# Refining a nanobody against a Brevibacillus FeS cluster biogenesis protein

The starting design is a 122-residue nanobody modelled against an FeS cluster biogenesis domain-containing protein from Brevibacillus.

Target: MGKEAGNENMELSVKDAAHSELSKLSFPKDTALRIDVVMSGDCGCAFSVQLAVDELRKNDTLVYQNKIPFCIDLLTKRNLGEVLTIDYNPDQGFTLSSPEELFSDRLRIRTS

Starting design: ELQLVESGGGLVQAGGSLTVSCAASGFTVSDYLMGWSRQAPGKERELVAGITFNGRIAYADTVKGRFTISRDNAKNTLYLQMNSLKPEDTAMYYCARLSPSVSSSADSFKYWGQGTQVTVSG

Predicted structure:
Amino acid sequence: MGKEAGNENMELSVKDAAHSELSKLSFPKDTALRIDVVMSGDCGCAFSVQLAVDELRKNDTLVYQNKIPFCIDLLTKRNLGEVLTIDYNPDQGFTLSSPEELFSDRLRIRTS
Amino acid sequence: ELQLVESGGGLVQAGGSLTVSCAASGFTVSDYLMGWSRQAPGKERELVAGITFNGRIAYADTVKGRFTISRDNAKNTLYLQMNSLKPEDTAMYYCARLSPSVSSSADSFKYWGQGTQVTVSG
């Protein structure tokens, strides 16, 4: 279990369907799948979640789940919560949720 | 208990200025995605300004250049400075703690207050 990789309380659950899809990705040295909040440009003042392969930064929380590295910064974790679930629906894409809310049900992994 | 209390609304002439305030308790404003929404009669609620925990700011196109969102971390308070007001800006203005969910606008507003009425005449 990689849930003790950082020094912060973070629980990340990756469902089997999501793991199968994420296993198809390559993670170059010093990269991880970043969980992030980004600005959306659609209505001018919207914010959304993102999953992206990104270079590790000094203050990231790094968590491994079945050999897949994930990272998240402190304030993103504070806004999304300390318990997160990643799943995958072949018709829509990846989901990211907490016990309290669904952040997205149609995420794609950004690799660039 | 989480609370958001808006104040500062009123009647103002077109072209005038007004600042509305939102006092927050139960959480630290600067740690969260925050915003202002408004609802005019017969219209759906729309988000007009947002500020991230990293201080990045976004505005709806209809208010860009006229409205300024800000926060005072010492007072745990969010502000919306509204300049060059138009009759179309007449609405109930709500302070909100935002969720980064873009699939539903109702789900994007996690907590909100009772609102403060802004009425622009002329």

All three binding loops meet the target: CDR1 reaches its R78 and N79, CDR2 its helical L75 and T76, and CDR3 its strand residues V49, E101 and F103. Each loop also touches target F47.

Nothing here was measured; structures and outcomes alike are computational predictions. Each design is built on and compared with the template, the best design so far. Mutations are always in the binder, and numbering runs sequentially along each chain rather than following an antibody scheme.

## Design 1: Y32K and Y59F

Problem: Binder Y32 grazes target R78 and N79, while binder Y59 grazes G44 and C45. Is predicted binding worse or better with Y32K and Y59F?

Solution: Worse, so the template stays. No reliable pose emerges, leaving no contacts to explain the loss.

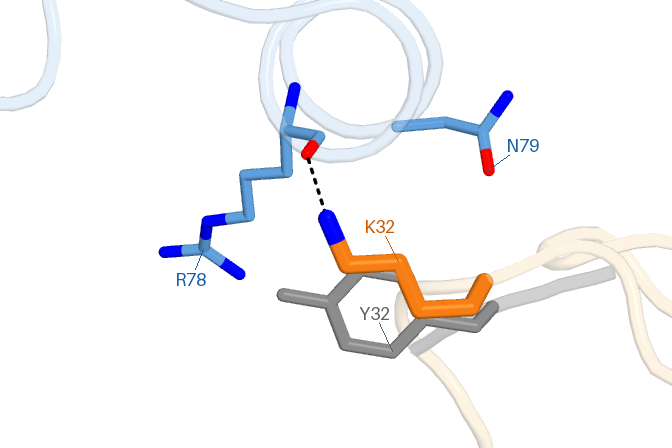
Y32K is shown with the old side chain gray, the new one orange, and target R78 and N79 blue. Throughout, dashed lines are the polar contacts of just the one model drawn; the discussion ignores those that don't recur across predictions.

## Design 2: F53L and P100M

Problem: Binder F53 rests on target L75, T76 and N79; binder P100 nestles among V37, S48, V49, L80 and F103. Quick check on F53L with P100M: gain, loss, or wash?

Solution: A large predicted loss. The pose is uncertain, and neither mutation can be blamed alone.

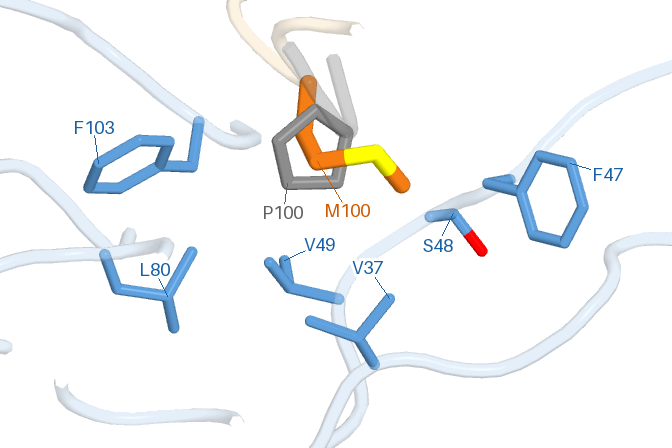
P100M is shown with target V37, V49, L80 and F103.

## Design 3: T52D

Problem: Binder T52, in CDR2, lies against target F47. Is the interaction likely to be reinforced by T52D?

Solution: Yes, greatly, by prediction, and this becomes the template. Aspartate keeps that contact, binder R56 gains a hydrogen bond to the target's V37 backbone, and binder P100 reaches F47. The negative charge may help orient R56.

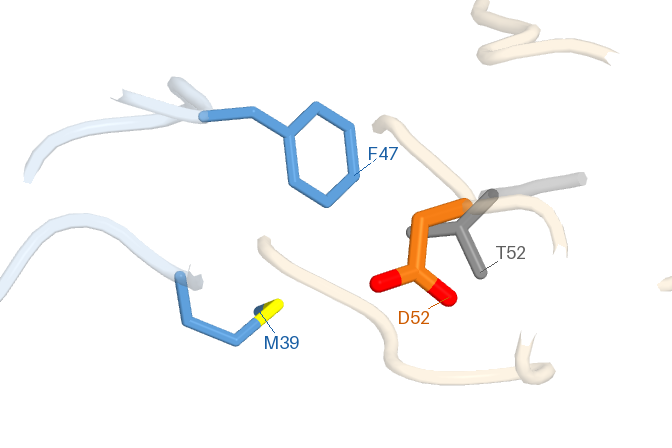
T52D is shown with target M39 and F47.

## Design 4: S101N

Problem: Binder S101, in CDR3, hydrogen-bonds to the backbone of target L102. Does S101N reduce predicted affinity?

Solution: No, it stays about the same, and serine is kept. Asparagine instead hydrogen-bonds to target E101 and touches F103, apparently an even trade.

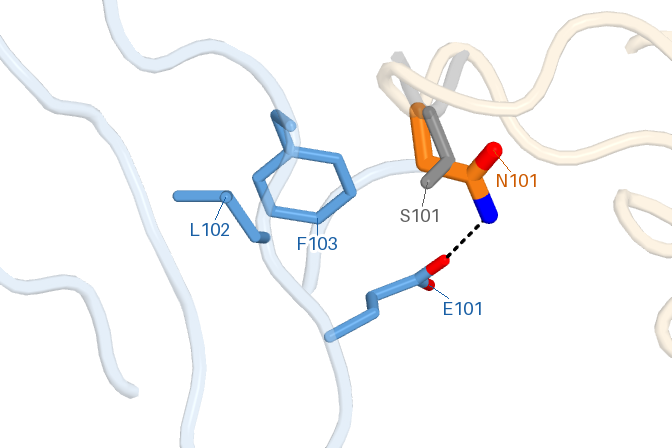
S101N is shown with target E101, L102 and F103.

## Design 5: D52L

Problem: Binder D52 sits against target F47. Is predicted binding worse or better with D52L?

Solution: Worse. Leucine touches target V37 and F47, but binder R56 loses its backbone hydrogen bond, and binder L33 and L98 lose packing. Supporting neighbours may matter more here than adding hydrophobic surface.

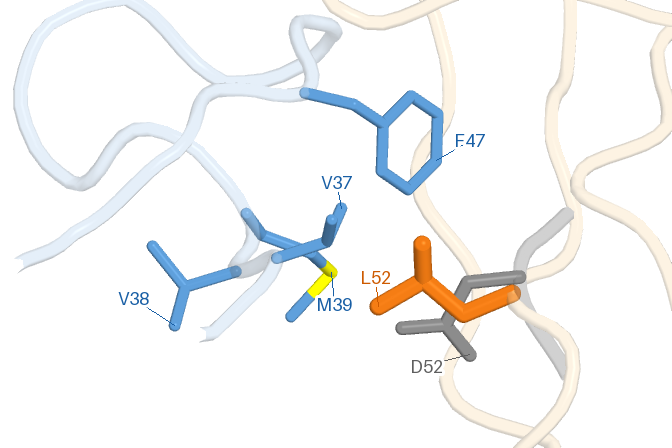
D52L is shown with target V37, M39 and F47.

## Design 6: S105G and D107N

Problem: In CDR3, S105 has no lasting target contact, and D107 only brushes target E101. Are S105G and D107N together a gain, loss, or wash?

Solution: A predicted gain, and both enter the template. N107 lies against target F47 and hydrogen-bonds to the A46 and F47 backbone, while G105 skims the target's C43–C45 loop. Unlike aspartate, asparagine has a side chain that donates hydrogen bonds, and glycine may help it into position.

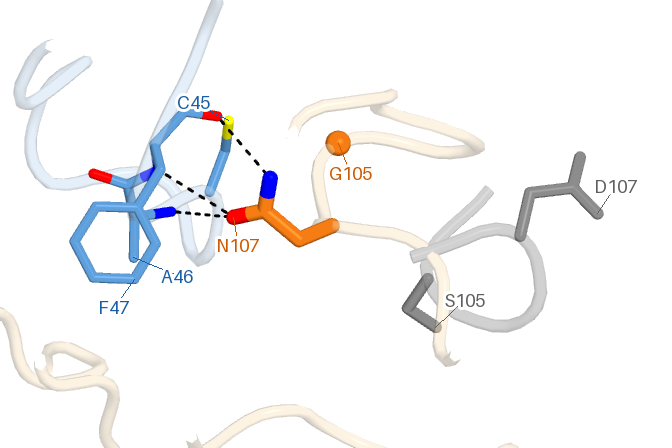
D107N and S105G are shown with target C45, A46 and F47, the old binder overlaid on the new pose.

## Design 7: F53D

Problem: Binder F53, in CDR2, covers target V37, L75, T76 and N79. Is the interaction likely to be reinforced by F53D?

Solution: No, it is predicted to be severely undermined. Aspartate retains only L75, and binder D31 and R56 lose hydrogen bonds. A short, charged side chain probably cannot replace the ring on this partly hydrophobic surface.

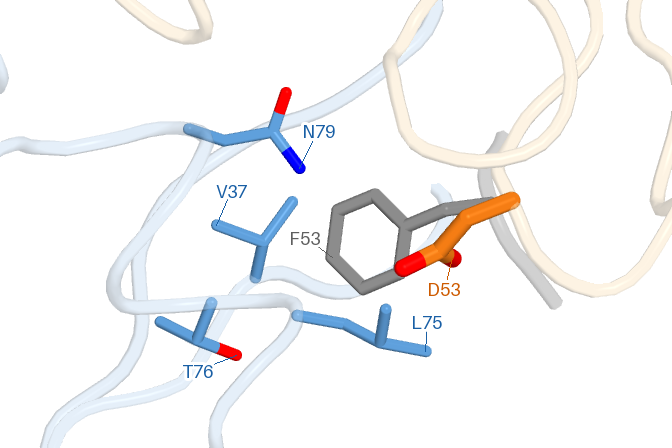
F53D is shown with target V37, L75, T76 and N79.

## Design 8: P100L

Problem: Binder P100, in CDR3, fits among target V37, S48, V49, L80 and F103. Does P100L reduce predicted affinity?

Solution: Yes, sharply. Leucine trades target V49 for F47, and binder N107 loses its hydrogen bond to the F47 backbone, although binder V102 gains contacts. Proline's compact, rigid ring may set the loop's shape.

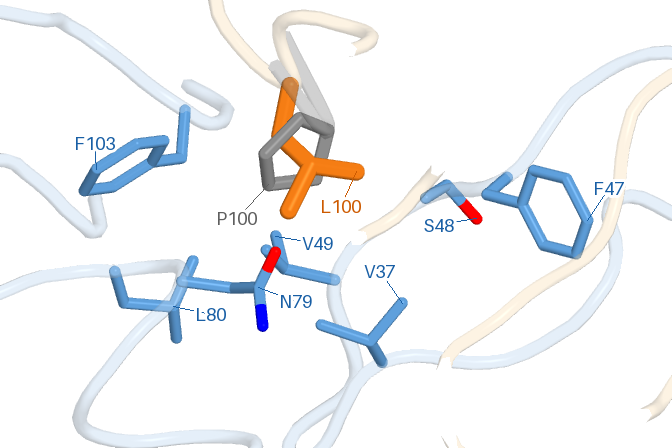
P100L is shown with target V37, F47, V49, L80 and F103.

## Design 9: A106T and S108R

Problem: In CDR3, A106 grazes target C45, and S108 makes no consistent contact. Is predicted binding worse or better with A106T and S108R?

Solution: Better, and both join the template. T106 hydrogen-bonds to the backbone of target G44, and R108 forms a salt bridge with target E101. The hydroxyl, the positive charge or both could account for the gain.

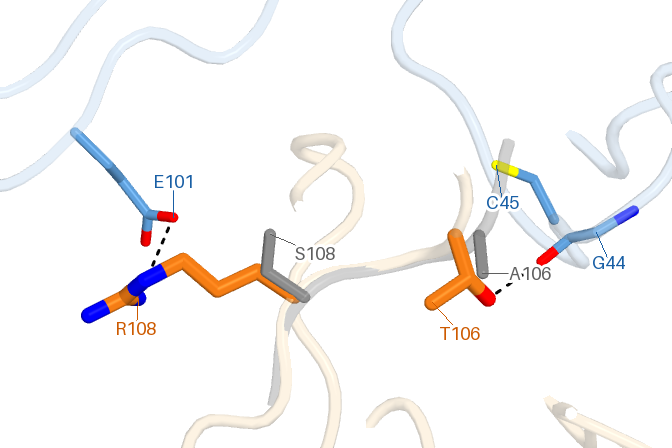
A106T and S108R are shown with target G44, C45 and E101.

## Design 10: Y32N and T106Q

Problem: Binder Y32 now leans on target R78, and binder T106 bonds to the G44 backbone. Quick check on Y32N with T106Q: gain, loss, or wash?

Solution: A large predicted loss. N32 merely brushes target N79, and Q106 finds no stable partner. Losing either the aromatic packing or the hydrogen bond could be responsible.

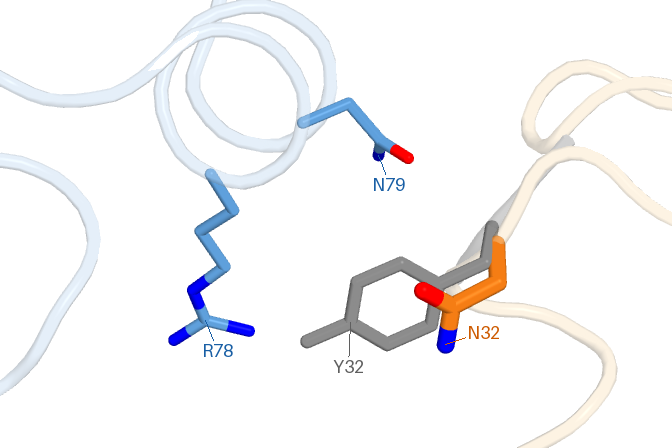
Y32N is shown with target R78 and N79.

## Design 11: L33Y and L98V

Problem: Binder L33 and L98 both touch target F47; L33 also meets V37 and bonds through its own backbone to N79. Are L33Y and L98V likely to reinforce the interaction?

Solution: No, it is predicted to be much weaker. Those contacts persist, and Y33 adds packing on target N79, but binder D52 leaves F47. The contacts do not readily explain so large a loss.

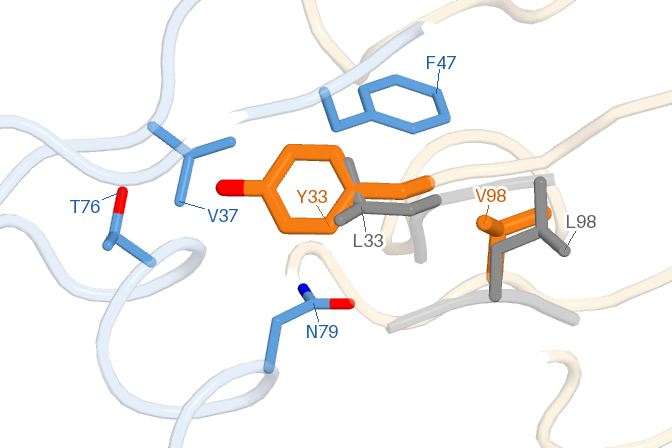
L33Y and L98V are shown with target V37, F47 and N79.

## Design 12: N107L

Problem: Binder N107 touches target C45 and F47 and hydrogen-bonds to the A46 and F47 backbone. Does N107L reduce predicted affinity?

Solution: Yes, greatly. Leucine holds no lasting contact. It is similar in size but cannot hydrogen-bond through its side chain, suggesting that this site needs the amide.

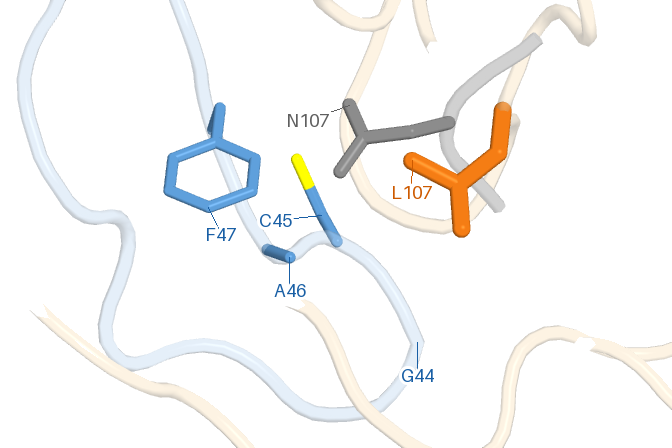
N107L is shown with target G44, C45, A46 and F47.

## Design 13: L33I and N107D

Problem: Binder L33 rests on target V37 and F47, while binder N107 engages C45–F47. Is predicted binding worse or better with L33I and N107D?

Solution: Worse. I33 keeps F47 but loses V37, and D107 has no regular partner. Altered branching at 33 and the missing donor at 107 may both contribute.

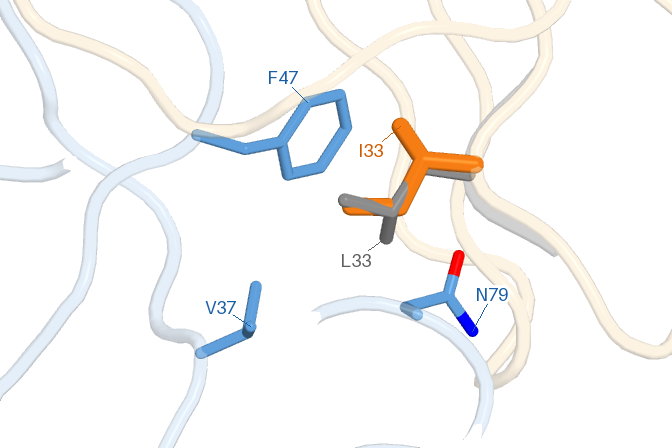
L33I is shown with target V37, F47 and N79.

## Design 14: S99L and S101L

Problem: Binder S99 and S101 hydrogen-bond to target E101, and S101 also touches target F103. Are S99L and S101L together a gain, loss, or wash?

Solution: A predicted loss. L99 simply rests against E101, while L101 meets target A46 and pairs backbone to backbone with F47. The glutamate probably prefers hydroxyl partners to hydrocarbon.

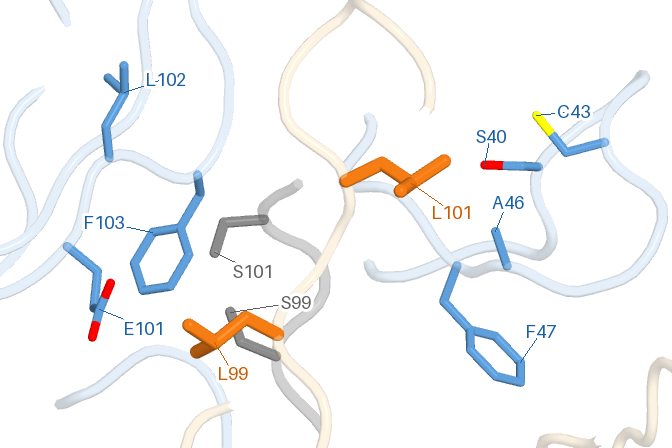
S101L and S99L are shown with target A46, F47, E101 and F103.

## Design 15: R56Y and R108K

Problem: Binder R56 bonds to the target's V37 backbone and lies along M39; binder R108 pairs with target E101. Are R56Y and R108K likely to reinforce the interaction?

Solution: No, they are expected to undermine it. Y56 only skims target F47, and K108 loses the salt bridge despite keeping its charge. Arginine's reach and hydrogen bonding may matter at either site.

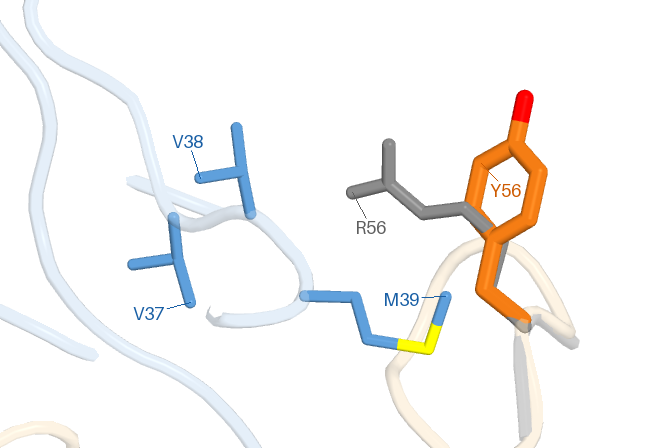
R56Y is shown with target V37, V38 and M39.

## Design 16: N107S

Problem: Binder N107 bonds to the backbone of target A46 and F47. Does N107S reduce predicted affinity?

Solution: Yes, it does. Serine loses those bonds and just brushes target E101. Though polar, it is probably too short to stand in for the amide.

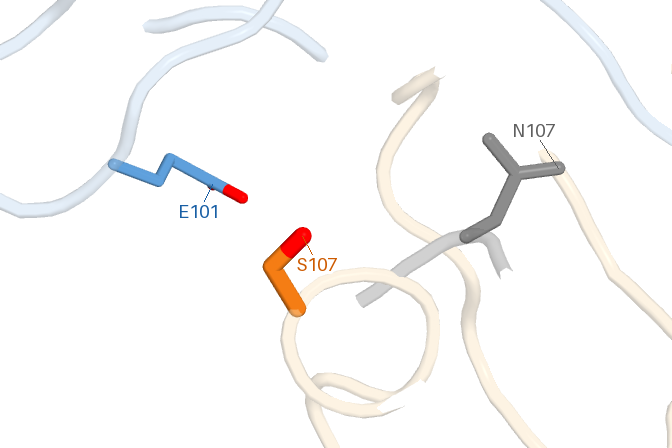
N107S is shown with target E101, the old binder overlaid on the new pose.

## Design 17: L33F and N107I

Problem: Binder L33 contacts target V37, F47 and N79, and binder N107 engages C45–F47. Is predicted binding worse or better with L33F and N107I?

Solution: Far worse. The binder moves on the target, F33 loses V37, and I107 touches only A46. Extra bulk at 33, lost hydrogen bonds at 107 or both may be responsible.

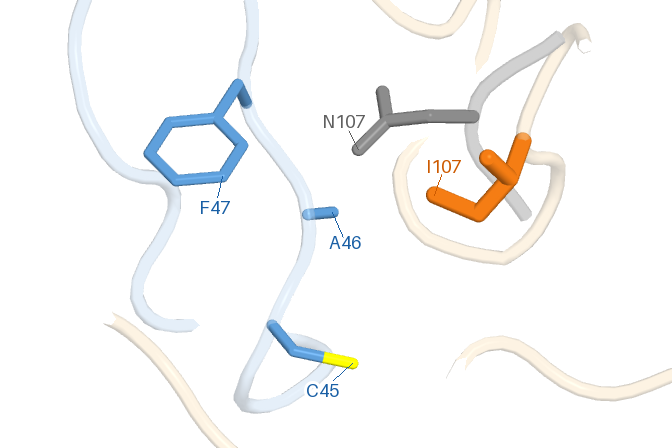
N107I is shown with target C45, A46 and F47.

## Design 18: Y32I and I51L

Problem: Binder Y32 leans on target R78, and binder I51 scarcely reaches F47. Quick check on Y32I with I51L: gain, loss, or wash?

Solution: A large predicted loss. I32 only grazes target R78 and N79, L51 remains peripheral, and binder K110 loses its salt bridge to target E101. Removing the ring may be costly, though I51L could also disturb CDR2.

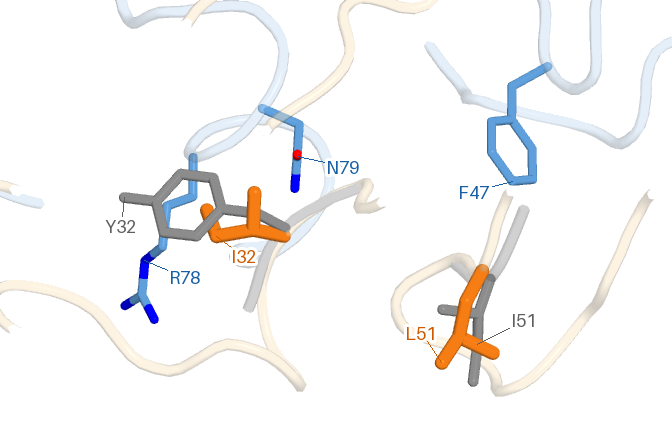
Y32I and I51L are shown with target F47, R78 and N79.

## What the target wants

Design 9 is the best overall. It carries T52D, S105G, A106T, D107N and S108R, has a confidently modelled interface, and is predicted to bind far better than the start.

Final design: ELQLVESGGGLVQAGGSLTVSCAASGFTVSDYLMGWSRQAPGKERELVAGIDFNGRIAYADTVKGRFTISRDNAKNTLYLQMNSLKPEDTAMYYCARLSPSVSSGTNRFKYWGQGTQVTVSG

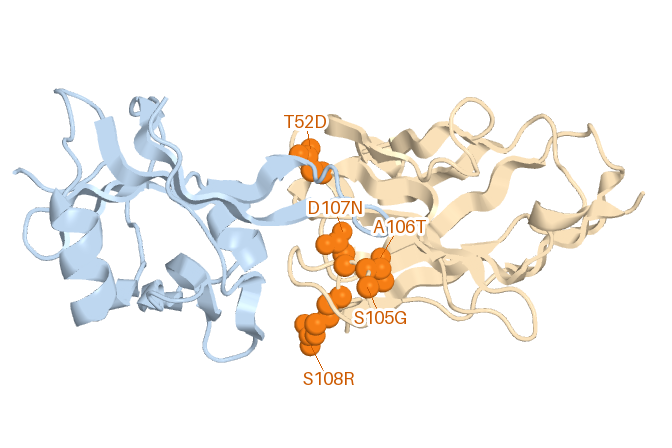
The final complex is shown with the target pale blue, the binder pale orange, and side chains that differ from the start as orange spheres.

The predictions favor closely fitted hydrophobic side chains: an aromatic ring at binder position 53 against target L75 and T76, and proline at 100 beside target V49, L80 and F103. Binder Y32 on target R78 and binder L33 and L98 on target F47 also seem worth keeping, although they were changed only in paired mutations.

Around this core, the predictions favor polar groups that reach the target's backbone. Asparagine at binder position 107 is the clearest case, while aspartate at 52 may help binder R56 do the same. Paired mutations also support binder T106 by target G44, and binder S99, S101 and R108 around the negatively charged target E101.

The predictions argue against aspartate at 53, larger side chains at 100 and possibly 33, and hydrophobic replacements at the polar positions, even when they add packing.